# Changing a minibinder against an Actinomycetes polyketide cyclase

The target is a polyketide cyclase / dehydrase and lipid transport protein from Actinomycetes, or possibly one domain of it.

Target sequence: MRTAHGSRDMAFRRSRVWRALAVLTPYCEVCDVSYILDGPATGQGTTFVCVPGRLDGRPPPVGAPRGEIVEWCPEQRVVTRLELTPEVWTTTIDFADAGGGGTQIAITLTHEPCGGGSARQRLQRAGLQRMMRRTVDAELAKIPDHIDQADHRADESSGQNSDRLGDRPEL

Starting binder: MEFYENFKFNSGLSLYIFKRYILTYSDYFEKNGLEEQLEAMKRELREAVEKLYGDDPEILELFFFDI

Backbone model:
Amino acid sequence: MRTAHGSRDMAFRRSRVWRALAVLTPYCEVCDVSYILDGPATGQGTTFVCVPGRLDGRPPPVGAPRGEIVEWCPEQRVVTRLELTPEVWTTTIDFADAGGGGTQIAITLTHEPCGGGSARQRLQRAGLQRMMRRTVDAELAKIPDHIDQADHRADESSGQNSDRLGDRPEL
Amino acid sequence: MEFYENFKFNSGLSLYIFKRYILTYSDYFEKNGLEEQLEAMKRELREAVEKLYGDDPEILELFFFDI
Repeated sequence: MRTAHGSRDMAFRRSRVWRALAVLTPYCEVCDVSYILDGPATGQGTTFVCVPGRLDGRPPPVGAPRGEIVEWCPEQRVVTRLELTPEVWTTTIDFADAGGGGTQIAITLTHEPCGGGSARQRLQRAGLQRMMRRTVDAELAKIPDHIDQADHRADESSGQNSDRLGDRPEL
Repeated sequence: MEFYENFKFNSGLSLYIFKRYILTYSDYFEKNGLEEQLEAMKRELREAVEKLYGDDPEILELFFFDI
């Protein structure tokens, strides 16, 4: 098991950042990933499939990767487990108060290999920590884009109410 | 399949999902005479990995050791 961690401060209140990062949407342009939830509820224990690209109402392909929200603490923490057999990727996003009414966002990416693997597989994991570091840094850099996307969706709904269809980074 | 259409490779997550898609459907592509499409998808994955993570042979092999 390997982990990578990074954080940044954003000059936005936690509810706004939460909407942008925690809520799974049918399609995220920032990530270019579609999410199909297995049921109507969103929260701890919610399962879903994820598919590269836009589905536009089409069903996901058979065997599409599955994920689960294993922790859901609104405006505090979300943990998402993604089964990409033979690997499991777990993304933890923590939200804490920062100065000036802002929010500190911390992303922890965890990788769990399936099985021991060959000597070749062991050697190929030499770059894994470096790849995971670059992935966390890239996702932190995209947080403003996620906020912009979530804001546009809220504006399009015209209600000025919080929109739970904001994007979420997946690693 | 139309779900592949317009894939942009904007994130490391999208690359891992695409890799999973290649692994899941490789038998389907081979059994249905779609080997050229499968090879095109592998080529797109390679280019996208290089774009996102740079020219890093160890990272590239992380994506391709089982493909």

Every structure and binding outcome here is computed, not measured.

## The binder's N-terminal loop and first helix

Problem: In the starting binder, our first reference, K8 contacts target D32, I17 nestles among target V33, C50, V51, P52 and P65, and E61 meets target Q124. Is the interaction likely to be reinforced by K8Y/I17L/E61T?

Solution: No, likely undermined. The binder shifts, Y8 and T61 make little contact, and L17 trades target V33, C50 and V51 for L84. Leucine may fit less well, though any of these changes could be responsible.

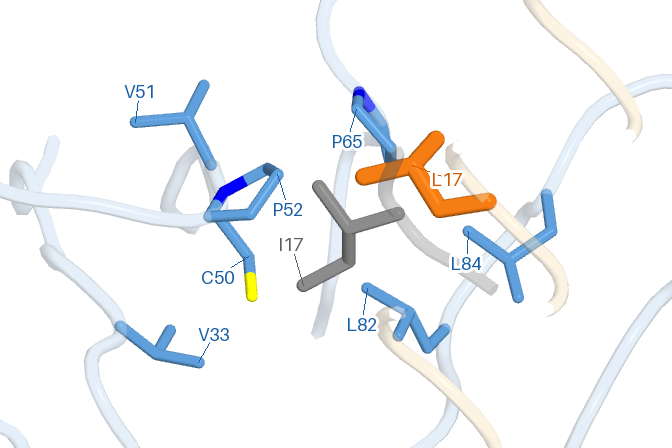
I17L near target V33, P52, P65 and L84, with the old side chain gray, the new one orange and target residues blue. The close-ups each come from a single predicted structure, whose polar contacts are dashed; some don't hold up in repeat predictions, and the text doesn't count them.

Problem: Binder F3 rests on target P61. Does the F3Y variant outperform the reference at binding?

Solution: Yes, it is predicted to outperform, and becomes the reference. Y3 keeps that contact and hydrogen-bonds to the backbone of target P52, suggesting that a polar group suits this spot.

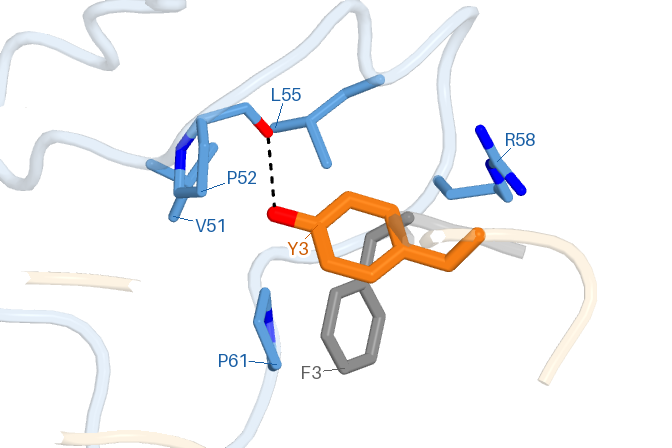
F3Y beside target P52 and P61.

## Along the target helix around M131

Problem: Binder N10 contacts target V30, C31 and K142; binder Y53 meets target M131, R134 and T135; binder L62 lies against target R125, G127 and L128. Would N10R/Y53N/L62F help or hurt the interaction?

Solution: Hurt, according to the prediction. The binder moves, with R10 reaching target E29, N53 keeping only target R134, and F62 meeting target Q124 and L128. Losing the N10 hydrogen bonds or the Y53 ring may contribute.

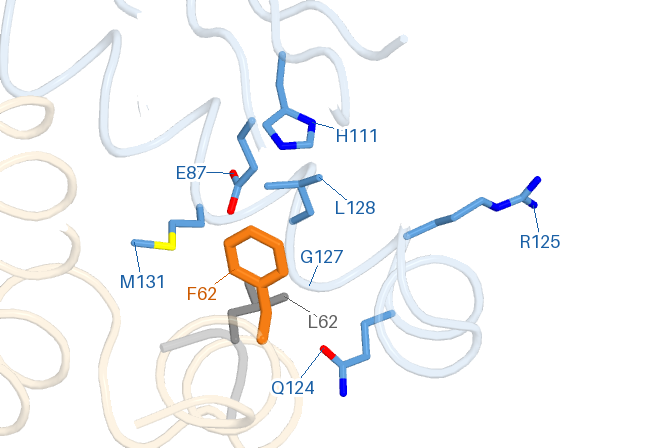
L62F near target Q124, L128 and M131.

Problem: Binder L62 sits on target R125, G127 and L128. Is the interaction likely to be reinforced by L62M?

Solution: No, likely undermined. M62 touches target L128 and M131 but leaves the other two. A flexible methionine may fill this site less snugly.

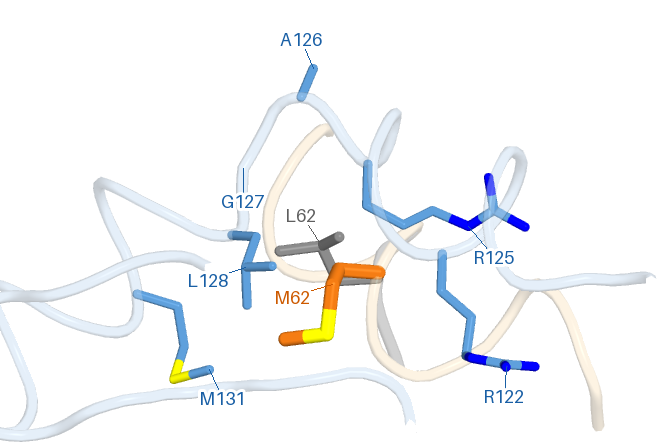
L62M among target R125, G127, L128 and M131.

Problem: Binder D56 forms salt bridges with target R130 and R134, while E61 grazes target R125 and F65 meets target R122 and R125. Does D56G/E61F/F65Y outperform the reference?

Solution: No, it is predicted to underperform. F61 finds target L123 and Q124, and Y65 hydrogen-bonds to target R120, but G56 holds nothing. The lost salt bridges probably outweigh the gains.

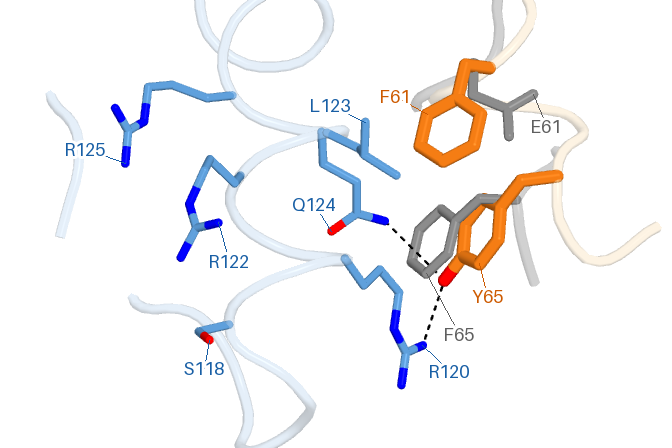
F65Y and E61F near target R120, L123 and Q124.

Problem: Binder L52 has no lasting target contact. Would L52A help or hurt?

Solution: Neither, really, in the model. A52 hydrogen-bonds to target R134 through its backbone, and the leucine side chain seems dispensable.

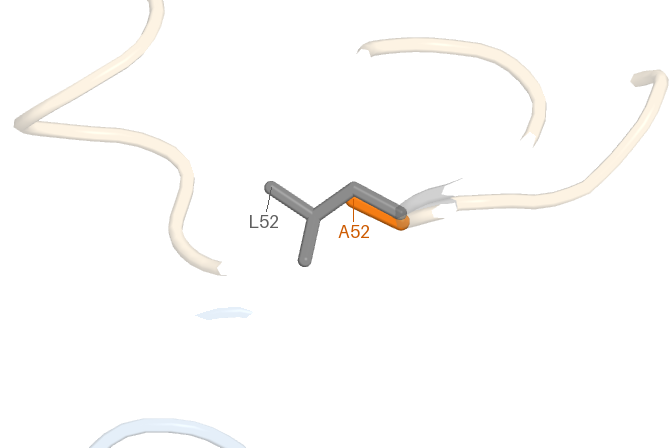
L52A, with no target residue close enough to draw.

Problem: Binder Y53 lies against target M131, R134 and T135, hydrogen-bonding to the last two. Is the interaction likely to be reinforced by Y53F?

Solution: No, likely left as is. F53 loses target T135 but keeps the other contacts, so the hydroxyl appears to add little.

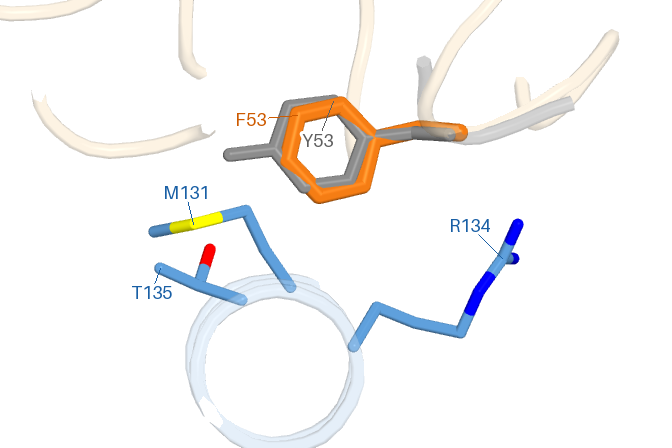
Y53F beside target M131, R134 and T135.

## The binder's loops

Problem: Binder Y3 touches target P61 and hydrogen-bonds to target P52. Does Y3Q outperform the reference?

Solution: No, they are predicted to perform alike. Q3 loses both contacts and only brushes target R58. The contacts don't explain this tolerance, which casts doubt on that hydrogen bond as the source of the F3Y gain.

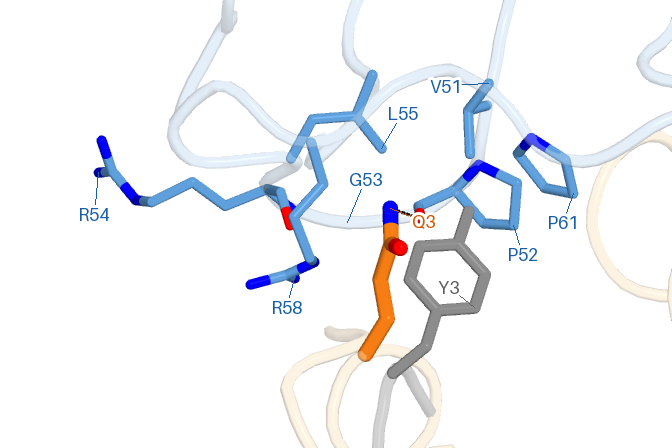
Y3Q near target P52, R58 and P61.

Problem: Binder D56 pairs with target R130 and R134. Would D56S help or hurt?

Solution: Hurt, and the predicted loss is large. S56 merely grazes target R130. A neutral serine cannot form salt bridges, so the negative charge between these arginines probably matters.

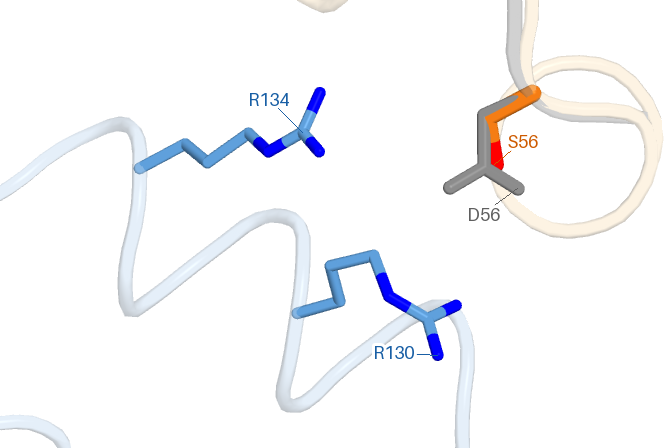
D56S beside target R130 and R134.

## The central patch and its flanks

Problem: Binder S14 lightly touches target C31, D32, V33 and P52. Is the interaction likely to be reinforced by S14A?

Solution: No, likely left as is. A14 skims the same residues, suggesting that the hydroxyl does little here.

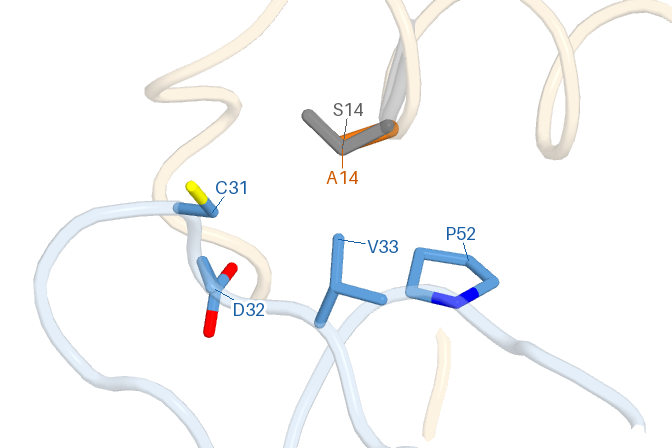
S14A near target C31, D32, V33 and P52.

Problem: Binder Y3 contacts target P52 and P61, L13 meets target L82, and F63 brushes target M131. Does Y3I/L13F/F63Q outperform the reference?

Solution: No, it is expected to underperform. I3 moves to target R58, F13 meets target L109 and E139, and Q63 still brushes target M131. A bulky ring beside glutamate may be unfavorable, but that change is not tested alone.

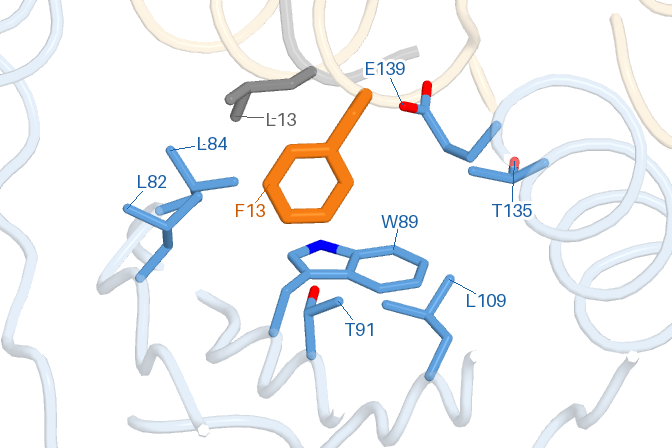
L13F among target L82, W89, L109 and E139.

Problem: Binder M1 has no stable contact, F9 grazes target D32, and L62 rests on target R125, G127 and L128. Would M1L/F9S/L62F help or hurt?

Solution: Help, by a large predicted margin, and all three join F3Y in the new reference. F62 covers target G127, L128 and M131, while L1 and S9 make only glancing contact. Binder N10 gains a backbone-to-backbone hydrogen bond with target C31. The ring may exploit the space beside glycine, and serine may let the loop settle. No single change can claim the credit, particularly as L62F also appeared in a poorer design.

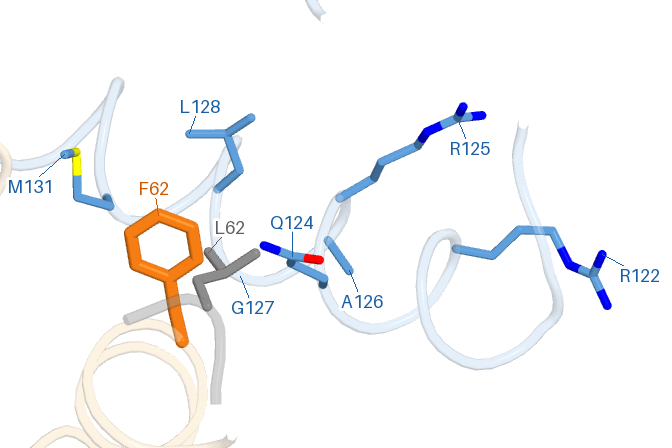
L62F beside target G127, L128 and M131.

Problem: Binder Y53 now contacts target R134 and hydrogen-bonds to target T135. Is the interaction likely to be reinforced by Y53F in this setting?

Solution: No, likely left as is. F53 keeps target R134 and exchanges target T135 for M131. Again, the ring seems sufficient.

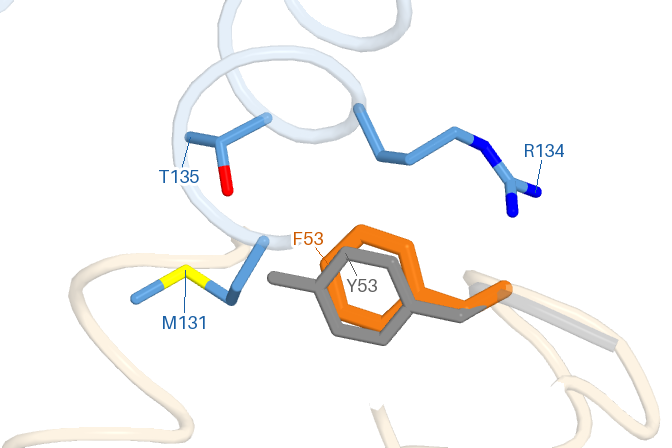
Y53F near target M131, R134 and T135.

## The target loops around C31, V62 and T85

Problem: Binder S9 skims target C31 and D32, N10 hydrogen-bonds to target V30, C31 and K142, and Y25 rests on target V62. Does S9E/N10D/Y25F outperform the reference?

Solution: No, its predicted binding is far poorer. D10 loses those hydrogen bonds, E9 only grazes target D32, and F25 meets target V62 and G63. Two new acids near that aspartate plausibly repel it and unseat the binder's loop.

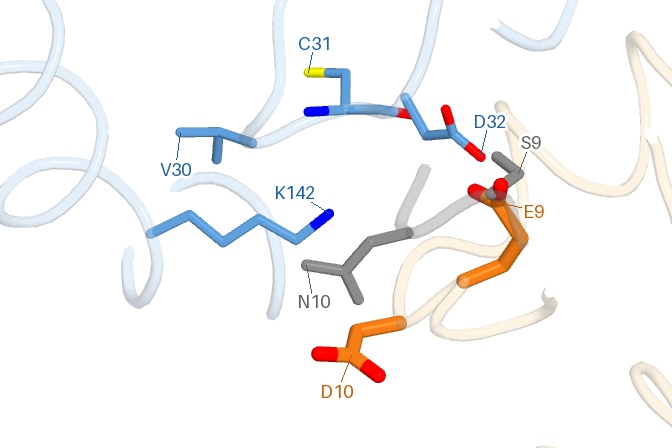
N10D and S9E near target V30, C31, D32 and K142.

Problem: Binder S14 touches target P52, R20 bonds to target L84, T85 and E87, and Y25 meets target V62. Would S14M/R20K/Y25H help or hurt?

Solution: Neither, really, as modelled. M14 adds target V33 and C50, K20 keeps the salt bridge to target E87, and H25 hydrogen-bonds to target V62. Binder N10 loses target C31, however, so gains and losses may cancel.

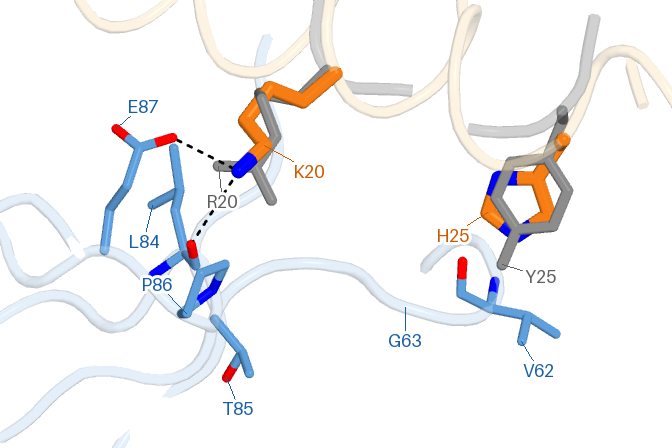
R20K and Y25H near target V62, L84, T85 and E87.

Problem: Binder Y25 leans on target V62. Is the interaction likely to be reinforced by Y25N?

Solution: No, likely left as is. N25 hardly reaches that valine, suggesting that a ring is optional here.

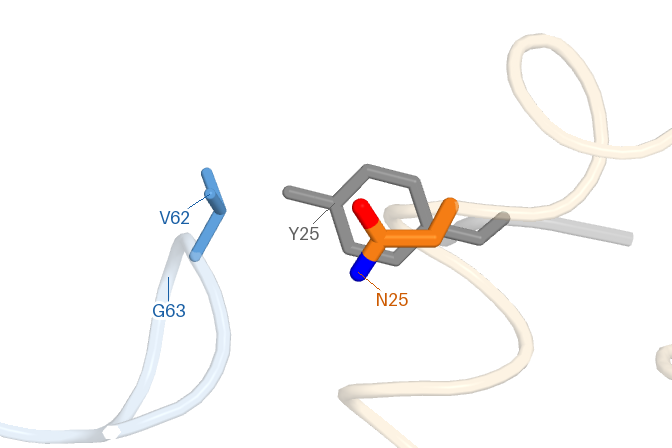
Y25N beside target V62 and G63.

## Across the binder's three helices

Problem: Binder G12 grazes target T135; binder Y16 contacts target L84, E87, W89 and M131; binder I59 meets target R130, M131 and R134. Does G12I/Y16F/I59V outperform the reference?

Solution: No, it is predicted to fall far short. The binder shifts, with I12 against target W89, M131 and T135. F16 lacks the hydrogen bond to target E87, and V59 leaves both arginines. Bulk in place of glycine may displace the helix, although the other losses could matter too.

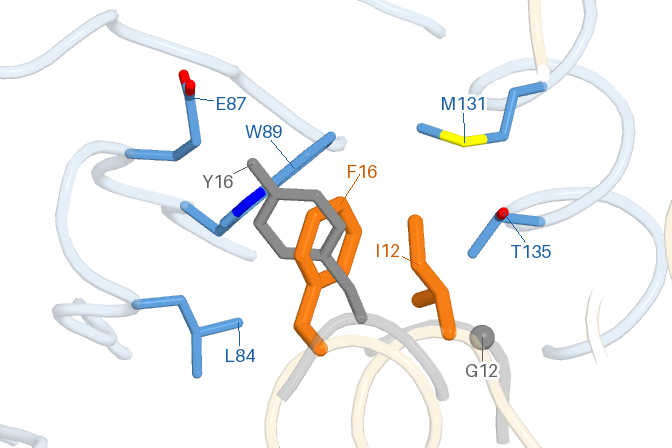
Y16F and G12I among target E87, W89, M131 and T135.

Problem: Binder E2 has no lasting contact, Y4 touches target P52 and P61, and Y53 engages target R134 and T135. Would E2I/Y4F/Y53E help or hurt?

Solution: Hurt, severely, in the prediction. The binder cannot be placed reliably, so contacts offer no explanation. Losing the ring at binder position 53 is one possible cause.

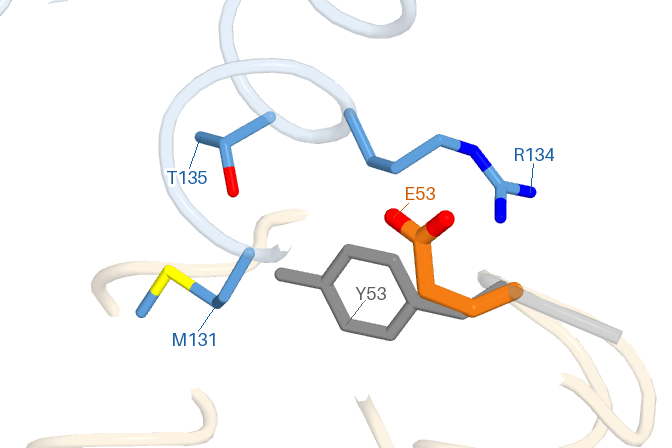
Y53E laid onto the reference's pose, near target M131, R134 and T135.

Problem: Binder K8 meets target D32, L52 brushes target R134 and A138, and F62 covers target G127, L128 and M131. Is the interaction likely to be reinforced by K8I/L52K/F62N?

Solution: No, likely undermined, and greatly. K52 makes a backbone hydrogen bond to target R134, but I8 disengages and N62 only skims target Q124 and L128. The binder shifts and its N10 bonds break. Removing both a hydrophobic ring and a positive charge near aspartate may be the cause.

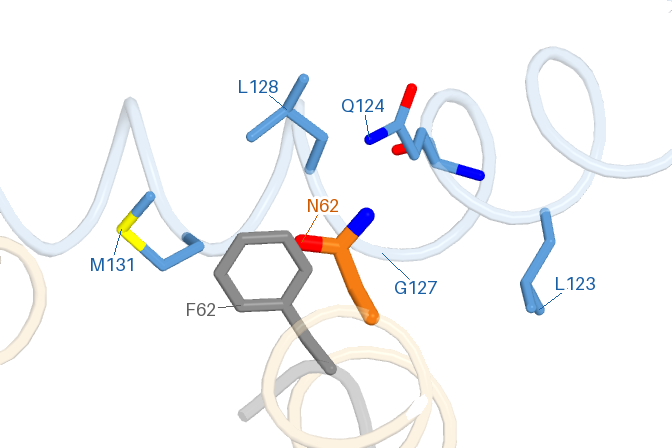
F62N near target Q124, G127, L128 and M131.

## The whole interface

The best design carries M1L/F3Y/F9S/L62F. It has a confidently modelled interface and is predicted to bind far better than the start.

Final binder: LEYYENFKSNSGLSLYIFKRYILTYSDYFEKNGLEEQLEAMKRELREAVEKLYGDDPEILEFFFFDI

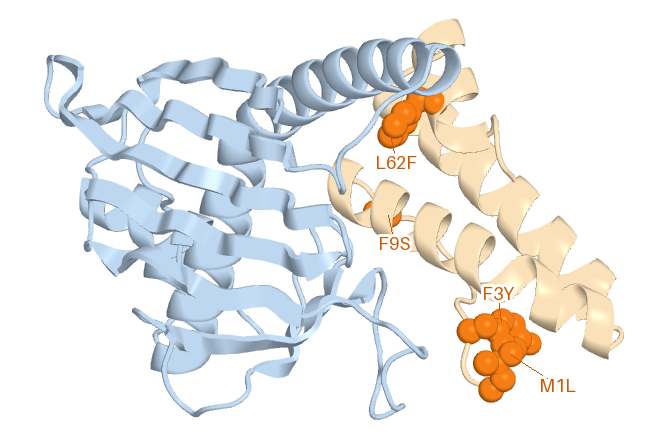
The final complex, with the target pale blue, the binder pale orange and side chains that differ from the start as orange spheres.

Along the target helix, the predictions favor aspartate at binder position 56, facing target R130 and R134, the clearest lesson from a single change. Beside it they favor hydrophobic packing around target M131, supplied in the best design by I59 and F62. Binder position 53 accepts either tyrosine or phenylalanine.

Elsewhere, the evidence comes mostly from contacts and combined changes. It favors binder N10 hydrogen-bonding to the target's C31 loop, with K8 and a small S9 alongside. In the binder's first helix, G12 leaves room while L13, Y16 and I17 cover target W89, L84 and P52, and a positive residue at position 20 pairs with target E87. Binder position 3 does better with tyrosine than phenylalanine and tolerates glutamine, while positions 14 and 25 are permissive.

The predictions argue against removing the charge of binder D56 or putting methionine at position 62. More tentatively, they disfavor acids at binder positions 9 and 10, extra bulk at 12 and 13, and polar side chains in place of the rings at 53 and 62.